# Variants of a minibinder against a bacterial nucleotidyl transferase domain

The target is a bacterial polymerase nucleotidyl transferase domain-containing protein: MLDQIISQEELGRFCRHWAIVEMAVFGSVLRDDFGPESDIDVLVTFSTEAEWGLLDHVQMESELAELLGRPVDLLTRRAVERSQNPLRRSEILTTAHTVFAQ

The starting design is a 94-residue minibinder: MSLKEKLSKLYEVTETKNGPYQLVNLLKSKKYALLFAEVEDKIYVLWLAKIKNGEYRPAFIVDFEGTEDEAVEQLKKMIEENRNDIIEKQKKSQ

Predicted starting complex, target first:
Amino acid sequence: MLDQIISQEELGRFCRHWAIVEMAVFGSVLRDDFGPESDIDVLVTFSTEAEWGLLDHVQMESELAELLGRPVDLLTRRAVERSQNPLRRSEILTTAHTVFAQ
Amino acid sequence: MSLKEKLSKLYEVTETKNGPYQLVNLLKSKKYALLFAEVEDKIYVLWLAKIKNGEYRPAFIVDFEGTEDEAVEQLKKMIEENRNDIIEKQKKSQ
Repeated sequence: MLDQIISQEELGRFCRHWAIVEMAVFGSVLRDDFGPESDIDVLVTFSTEAEWGLLDHVQMESELAELLGRPVDLLTRRAVERSQNPLRRSEILTTAHTVFAQ
Repeated sequence: MSLKEKLSKLYEVTETKNGPYQLVNLLKSKKYALLFAEVEDKIYVLWLAKIKNGEYRPAFIVDFEGTEDEAVEQLKKMIEENRNDIIEKQKKSQ
């Protein structure tokens, strides 16, 4: 799916720039109801040395949306794992499909 | 004075439905919320959450350690440095 939108080289460059060690997709992009108007739900894991703030997160999401040509809903693994909604936490973490790993 | 009371002097603060998290109504956004809590003694987290279908999806967290006064100052700094960017992203995403 993402191979048709962005090359692995471009995706790798983005991930290395933002110190992302794993990127996965989840939600509608993995289902039959994914369409041209659907957001891409993305889950990222950063290296332990990364020290990103709120502004960095918003900028990262915007840059990824521009690269993919679609709206992106960017979540970090750390935030999902600390979520107090156990059903959503489990759904995301068990269904996410890795598209980049270092 | 409790952390909630200190923050309420600066911001409009409401509690989330079922947890210790406090919504900082500063953003006045349909898409984003800031959730803030002390999760362990002197350890504080700020979540940027997306609002989808009436639910909070914590997207990003920042944590730090300190006194309550230090936590209030750090929260103020984070809000002021990021407010306009968060509001702008909400407008583009509508």

At the center of the site, the binder's fifth strand pairs with a target strand through backbone hydrogen bonding between binder A59 and target T76. On one side, binder F60 and the binder's second helix meet the target helix carrying L54, L55, H57 and V58. On the other, binder I61 and D63 face the target helix carrying R78, A79 and R82. Binder K50 and R57 reach an acidic patch formed by target D41, E61 and D73.

All structures and outcomes here are computed predictions about the interface, not measurements. Each variant makes one or more swaps in the reference, the best binder so far, and is compared with it.

1. With I61W, binding is expected to decrease relative to the reference. Binder I61, on the fifth strand, rests against target R78, A79 and R82, whereas the tryptophan variant cannot be placed reliably on the target. A plausible inference is that the indole ring is too bulky to sit against this helix.

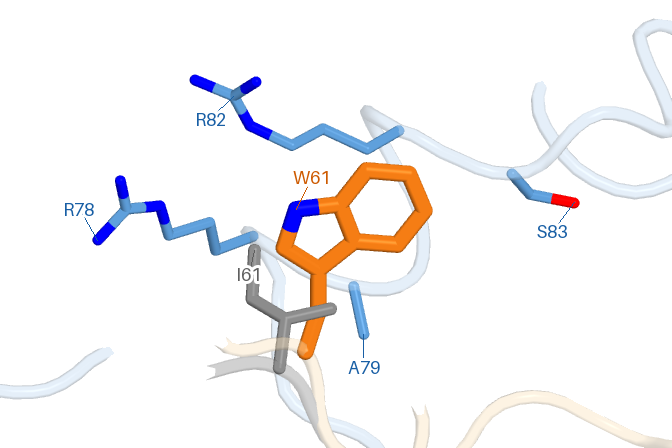
I61W beside target R78, A79, R82 and S83, with the old side chain gray, the new one orange and target residues blue. These views use one predicted model apiece and draw its polar contacts as dashes; the discussion ignores those that don't recur across predictions.

2. For P58I+N82Y, predicted binding deteriorates. Binder P58, on the fifth strand, only grazes target L75, A79, V80 and S83. Binder N82, on the second helix, lies against target L54 and L55 and hydrogen-bonds to the latter's backbone. The variant has no dependable bound structure, so losing proline's rigidity cannot be separated from losing asparagine's hydrogen bond.

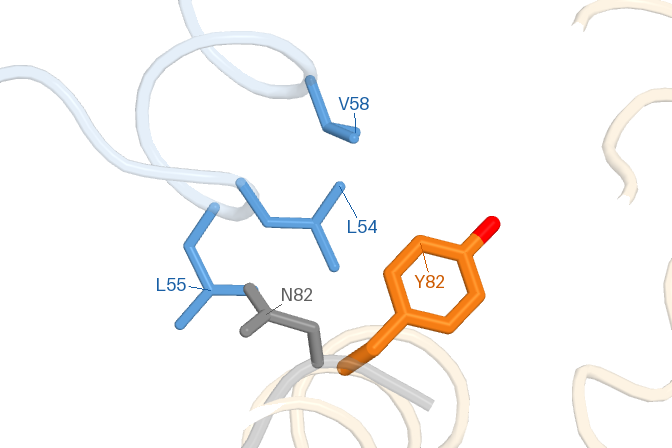
N82Y with target L54, L55 and V58.

3. In silico, the affinity of F60V+I61Y declines. In the reference, binder F60 nestles against target W52, G53, L54 and H57, while its neighbor I61 faces target R78, A79 and R82. No convincing complex emerges after the swaps. Valine may underfill one site, tyrosine may crowd the other, or both.

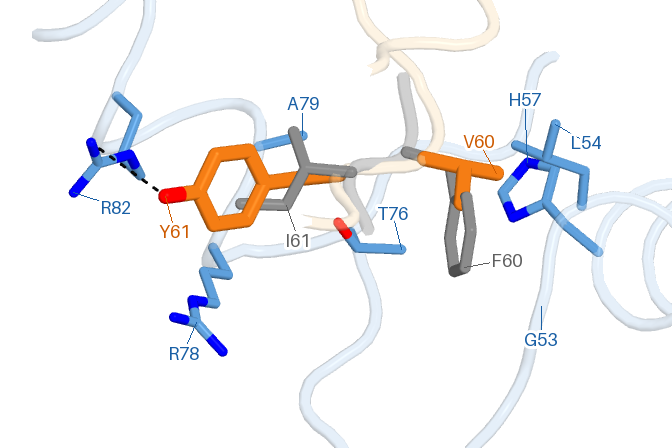
F60V+I61Y among target G53, L54, H57, T76, R78, A79 and R82.

4. Under P20A, modelled binding is essentially unaffected, and the reference stays. Binder P20, on the second strand, merely brushes target Q84, and alanine makes no lasting contact. There seems to be little here for the swap to disturb.

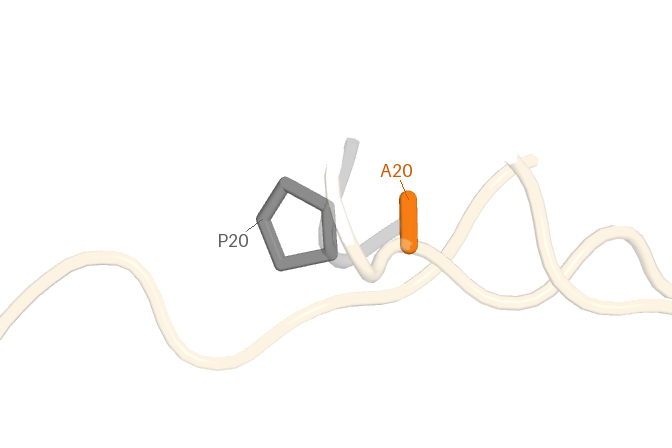
P20A, with the old binder overlaid on the new pose and no target residue near enough to draw.

5. Consider N82W, which is predicted to leave binding about where it is. Tryptophan still touches target L54 but gives up asparagine's packing and hydrogen bond with target L55. Elsewhere, binder W47 and P58 gain contact with target A79, and binder I86 with target L54, while binder Y32 loses its hydrogen bond to target E61. Gains and losses may cancel, and the swap is not kept.

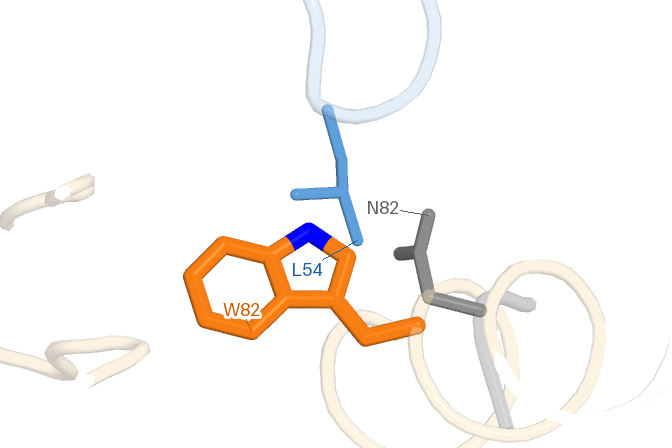
N82W beside target L54, with the old binder overlaid on the new pose.

6. The affinity of Y32K+W47E is estimated to be close to that of the reference. On the binder's third strand, lysine drops tyrosine's hydrogen bond to target E61. On the fourth, glutamate trades a glancing contact with target R82 for a hydrogen bond to target S83. Packing elsewhere is both gained and lost, suggesting an even exchange. Neither swap is carried forward.

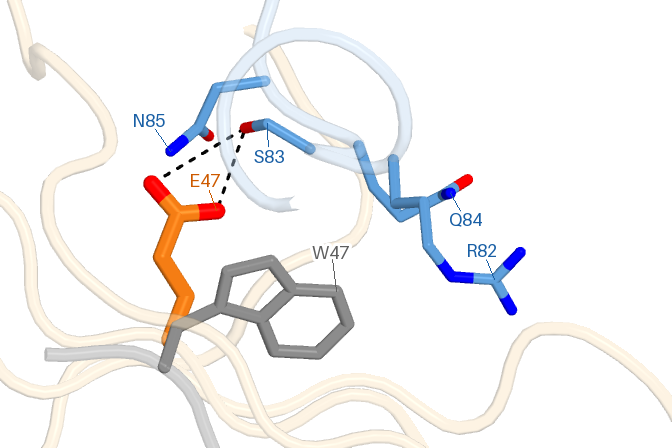
W47E with target R82, S83, Q84 and N85.

7. With D63Y, binding is expected to decrease. Binder D63, on the fifth strand, forms salt bridges with target R78 and R82. The variant's position on the target is uncertain, but a neutral ring cannot replace a carboxylate's attraction to arginine, which is the likely cost.

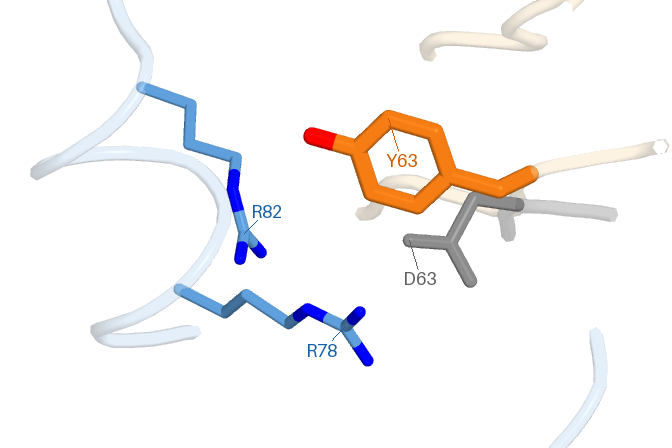
D63Y with target R78 and R82.

8. For E55K+F60Y, predicted binding deteriorates sharply, and no reliable complex results. In the reference, binder E55 on the fifth strand has no stable partner, whereas F60 fits against target W52, G53, L54 and H57. Suspicion therefore falls on tyrosine's hydroxyl, which needs room and a hydrogen-bond partner, though this pair does not isolate it.

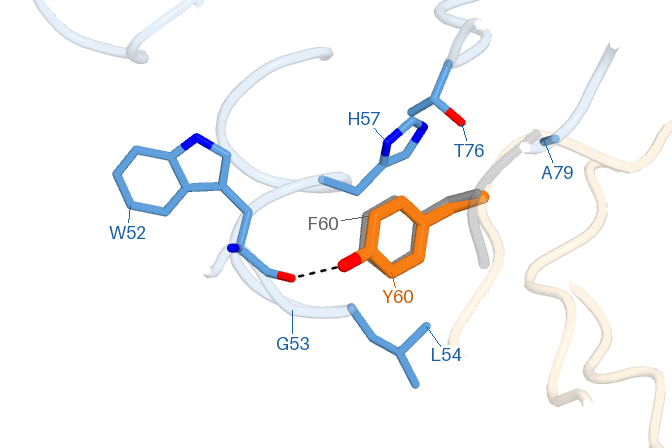
F60Y among target W52, G53, L54, H57, T76 and A79.

9. The computed affinity of A59N falls below the reference's. Binder A59 touches target L75 while its backbone pairs with target T76, and the asparagine variant finds no well-defined placement. Paired strands hold their backbones close, so a larger, polar side chain may be hard to accommodate.

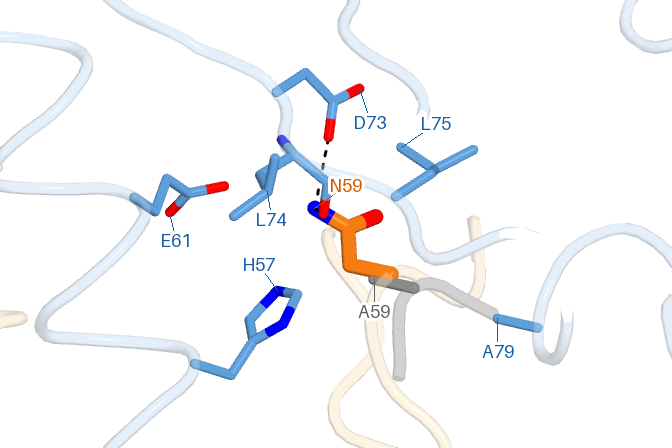
A59N among target H57, E61, D73, L74, L75 and A79.

10. Under A59Y, modelled binding is far worse. Alanine's methyl group beside target L75 gives way to a large phenolic side chain, and the binder can no longer be positioned with confidence. The ring probably obstructs the close approach needed to pair with target T76.

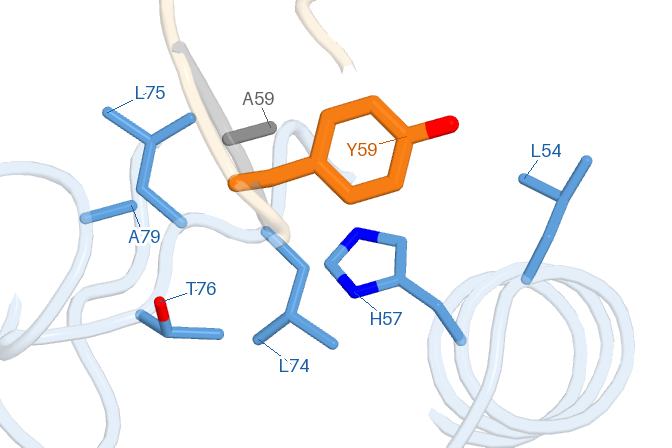
A59Y among target L54, H57, L74, L75, T76 and A79.

11. Consider A59F, which is predicted to weaken binding greatly. Again no trustworthy arrangement replaces alanine's contacts with target L75 and T76. Phenylalanine lacks tyrosine's hydroxyl yet also fares very poorly, pointing to bulk more than polarity. The starting design remains the reference.

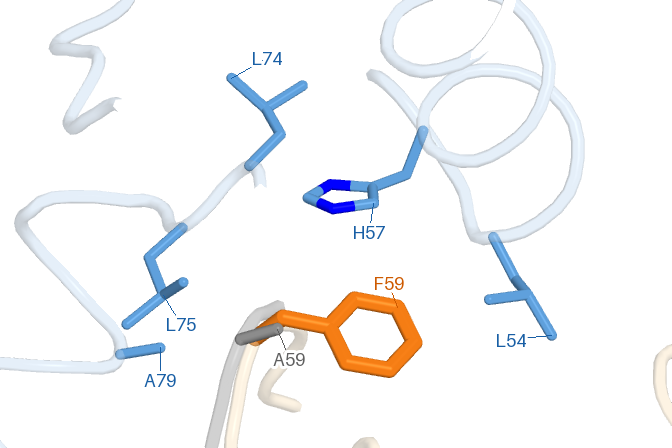
A59F among target L54, H57, L74, L75 and A79.

12. The affinity of I61S is estimated to be far higher, and this variant becomes the reference. Isoleucine touches target R78, A79 and R82, while serine keeps only A79. Binder I86 also gains contact with target L55, and binder K89 slips off target V58. These contacts do not explain so large a gain. Given the aromatic swaps at this position, a small side chain may simply let the strand settle more comfortably.

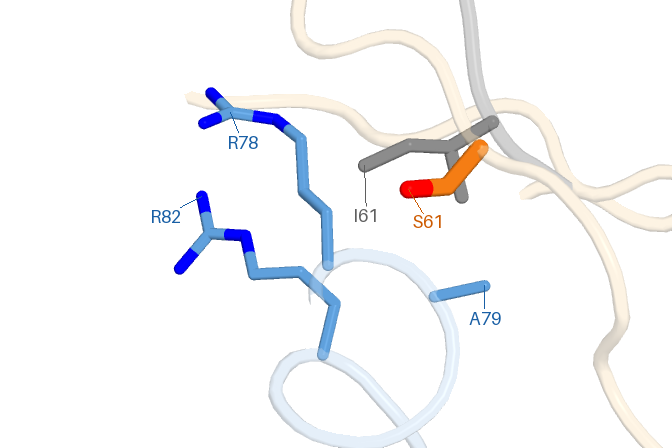
I61S with target R78, A79 and R82.

13. With N18D+R57L, binding is expected to increase greatly, and both swaps join the reference. In a binder loop, aspartate turns a faint contact with target N85 into packing and a hydrogen bond. On the fifth strand, leucine gives up arginine's salt bridges with target D41 and D73 and rests against D73, also removing a positive charge near target R88. The new bond, the relief of repulsion or both may be responsible.

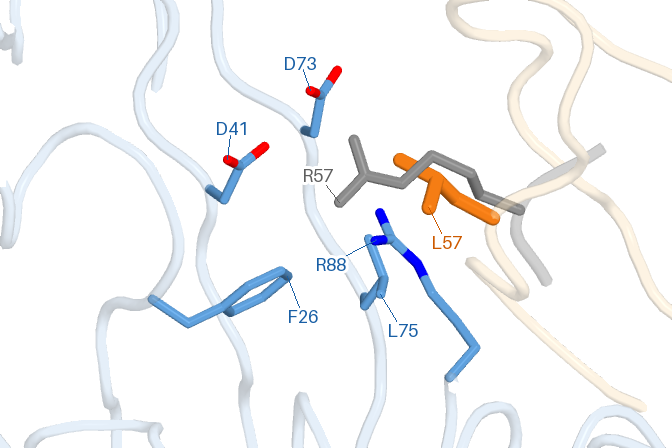
R57L among target F26, D41, D73, L75 and R88.

14. For W47S+L57R, predicted binding deteriorates severely. In the current reference, binder W47 hydrogen-bonds to the backbone of target A79 and lies across A79, R82, S83 and Q84; serine retains none of this. Arginine restores the salt bridges with target D41 and D73, but also the like charge near target R88. Binder D18 loses its hydrogen bond too. Either swap could be costly, and the recovered salt bridges evidently do not compensate.

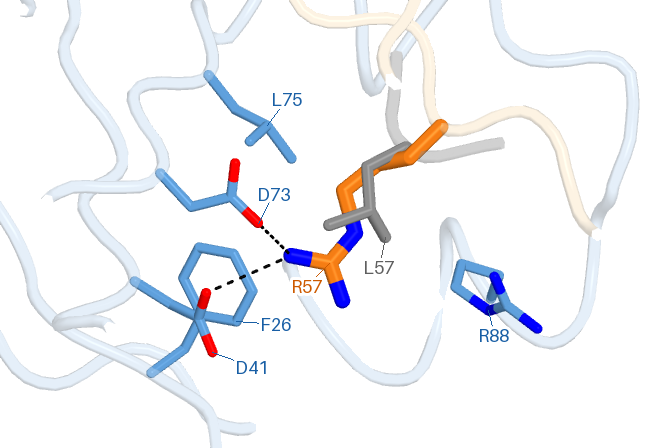
L57R among target F26, D41, D73, L75 and R88.

15. In silico, the affinity of L57I is on par with the reference, so leucine stays. Contact with target D73 is exchanged for contact with target L75 and R88, while binder P58 draws away from target V80 and S83. The position seems to accept either uncharged, branched side chain.

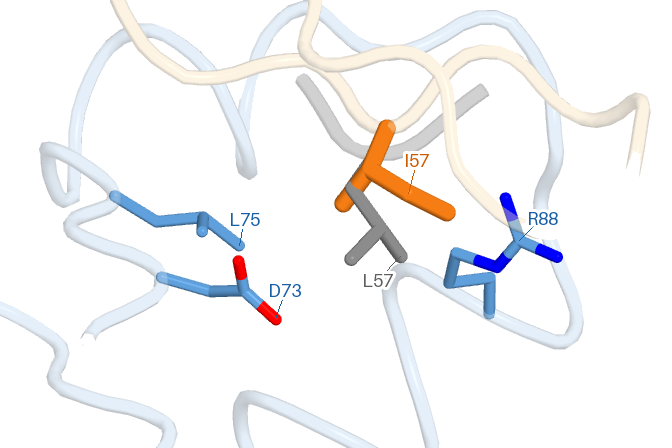
L57I with target D73, L75 and R88.

16. Under K89I, modelled binding is better, and the swap is carried forward. Lysine on the binder's second helix hardly reaches target V58, whereas isoleucine packs against target L54, L55 and V58. Binder I86 and E88 also gain contact with target L54 and L55, respectively. Covering more of this nonpolar patch is the likely benefit.

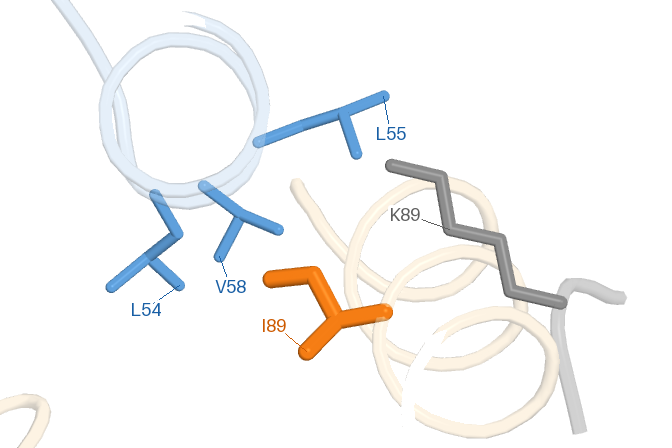
K89I with target L54, L55 and V58, the old binder overlaid on the new pose.

17. Consider A59P, which is predicted to make binding far worse. Alanine now touches target H57. Proline keeps that contact, adds target L75 and retains the modelled backbone bonding to target T76, so local contacts do not explain the drop. Farther off, binder D18 loses its hydrogen bond to target N85, binder K50 its packing with target D73, and binder K52 its salt bridge to target D41. Proline's ring may strain the strand and shift the binder.

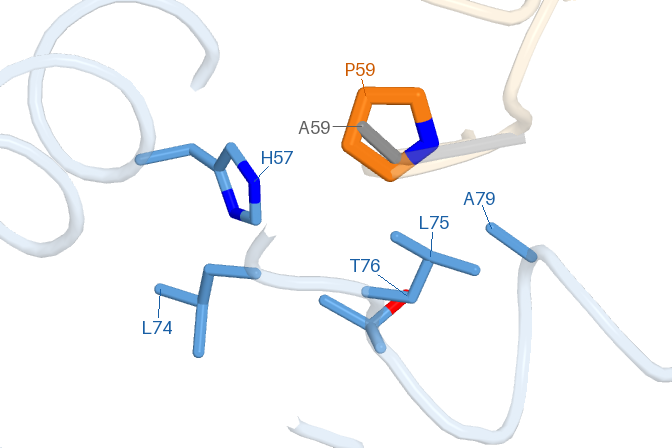
A59P among target H57, L74, L75, T76 and A79.

18. The affinity of D85F is estimated to be lower than the reference's. Aspartate on the binder's second helix touches target L55, and phenylalanine extends this to L54 and V58. However, binder Y32 loses contact with target V58, and binder Y56 and L57 lose their hold on target R88. Extra bulk on an already covered patch may disturb the fit elsewhere.

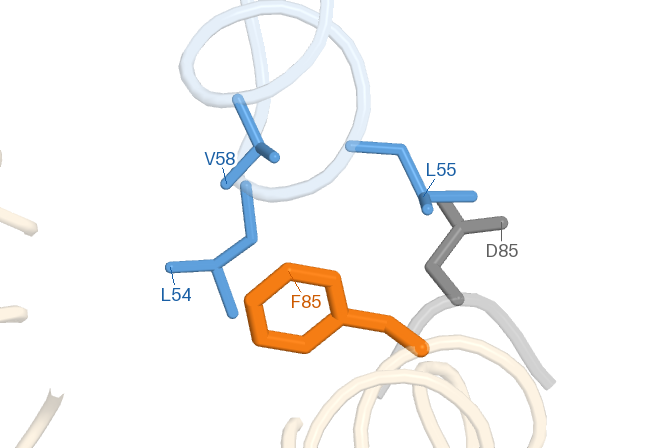
D85F with target L54, L55 and V58.

19. With E55K, binding is expected to stay level, and the reference is retained. Binder E55 now forms a salt bridge with target R88, which lysine replaces with a like-charge approach. The contacts alone would suggest a penalty; perhaps water screens these charges. The result supports F60Y as the damaging swap in variant 8, although the reference has changed since then.

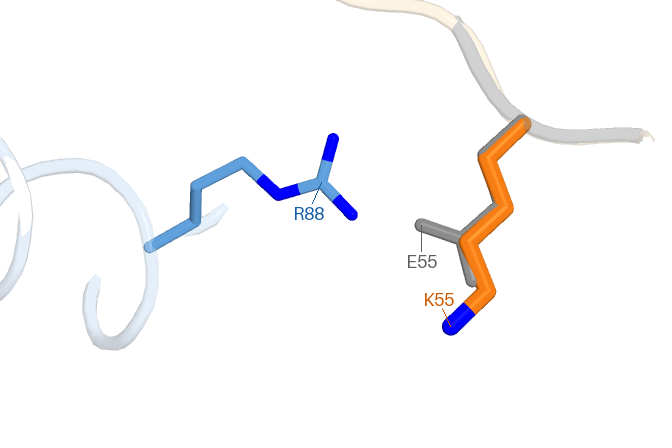
E55K beside target R88.

The best design is variant 16, which carries N18D+R57L+I61S+K89I and has a confidently modelled interface. It is predicted to bind far better than the start: MSLKEKLSKLYEVTETKDGPYQLVNLLKSKKYALLFAEVEDKIYVLWLAKIKNGEYLPAFSVDFEGTEDEAVEQLKKMIEENRNDIIEIQKKSQ

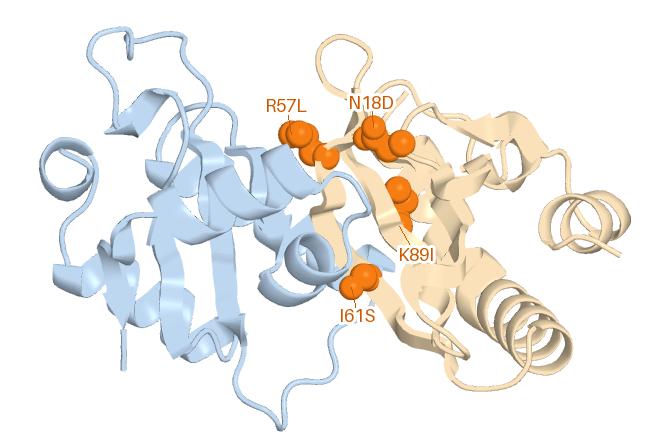
The final complex, with the target pale blue, the binder pale orange and side chains that differ from the start as orange spheres.

Against this target, the predictions favor a closely fitting fifth strand paired with target T76. Binder position 59 does best with alanine, as asparagine, aromatic rings and proline all lower predicted binding. Position 61 prefers a small serine facing target A79, the largest gain traceable to one swap. Binder D63 supplies a negative charge for target R78 and R82. Binder F60 appears worth keeping against target W52, G53, L54 and H57, although its replacements come only in paired swaps.

Around that strand, the predictions favor an aliphatic side chain at binder position 89 to cover target L54, L55 and V58. They also favor binder D18 near target N85 together with leucine or isoleucine at binder position 57, and they hint that binder W47 is worth preserving once it lies across target A79, R82 and S83. Binder positions 20, 55 and 82 tolerate the single swaps tried. The main things to avoid are bulk at binder positions 59 and 61, an aromatic ring in place of the aspartate at 63 or 85, and probably arginine at 57. An added contact or salt bridge seems to help only when the rest of the interface can still settle into place.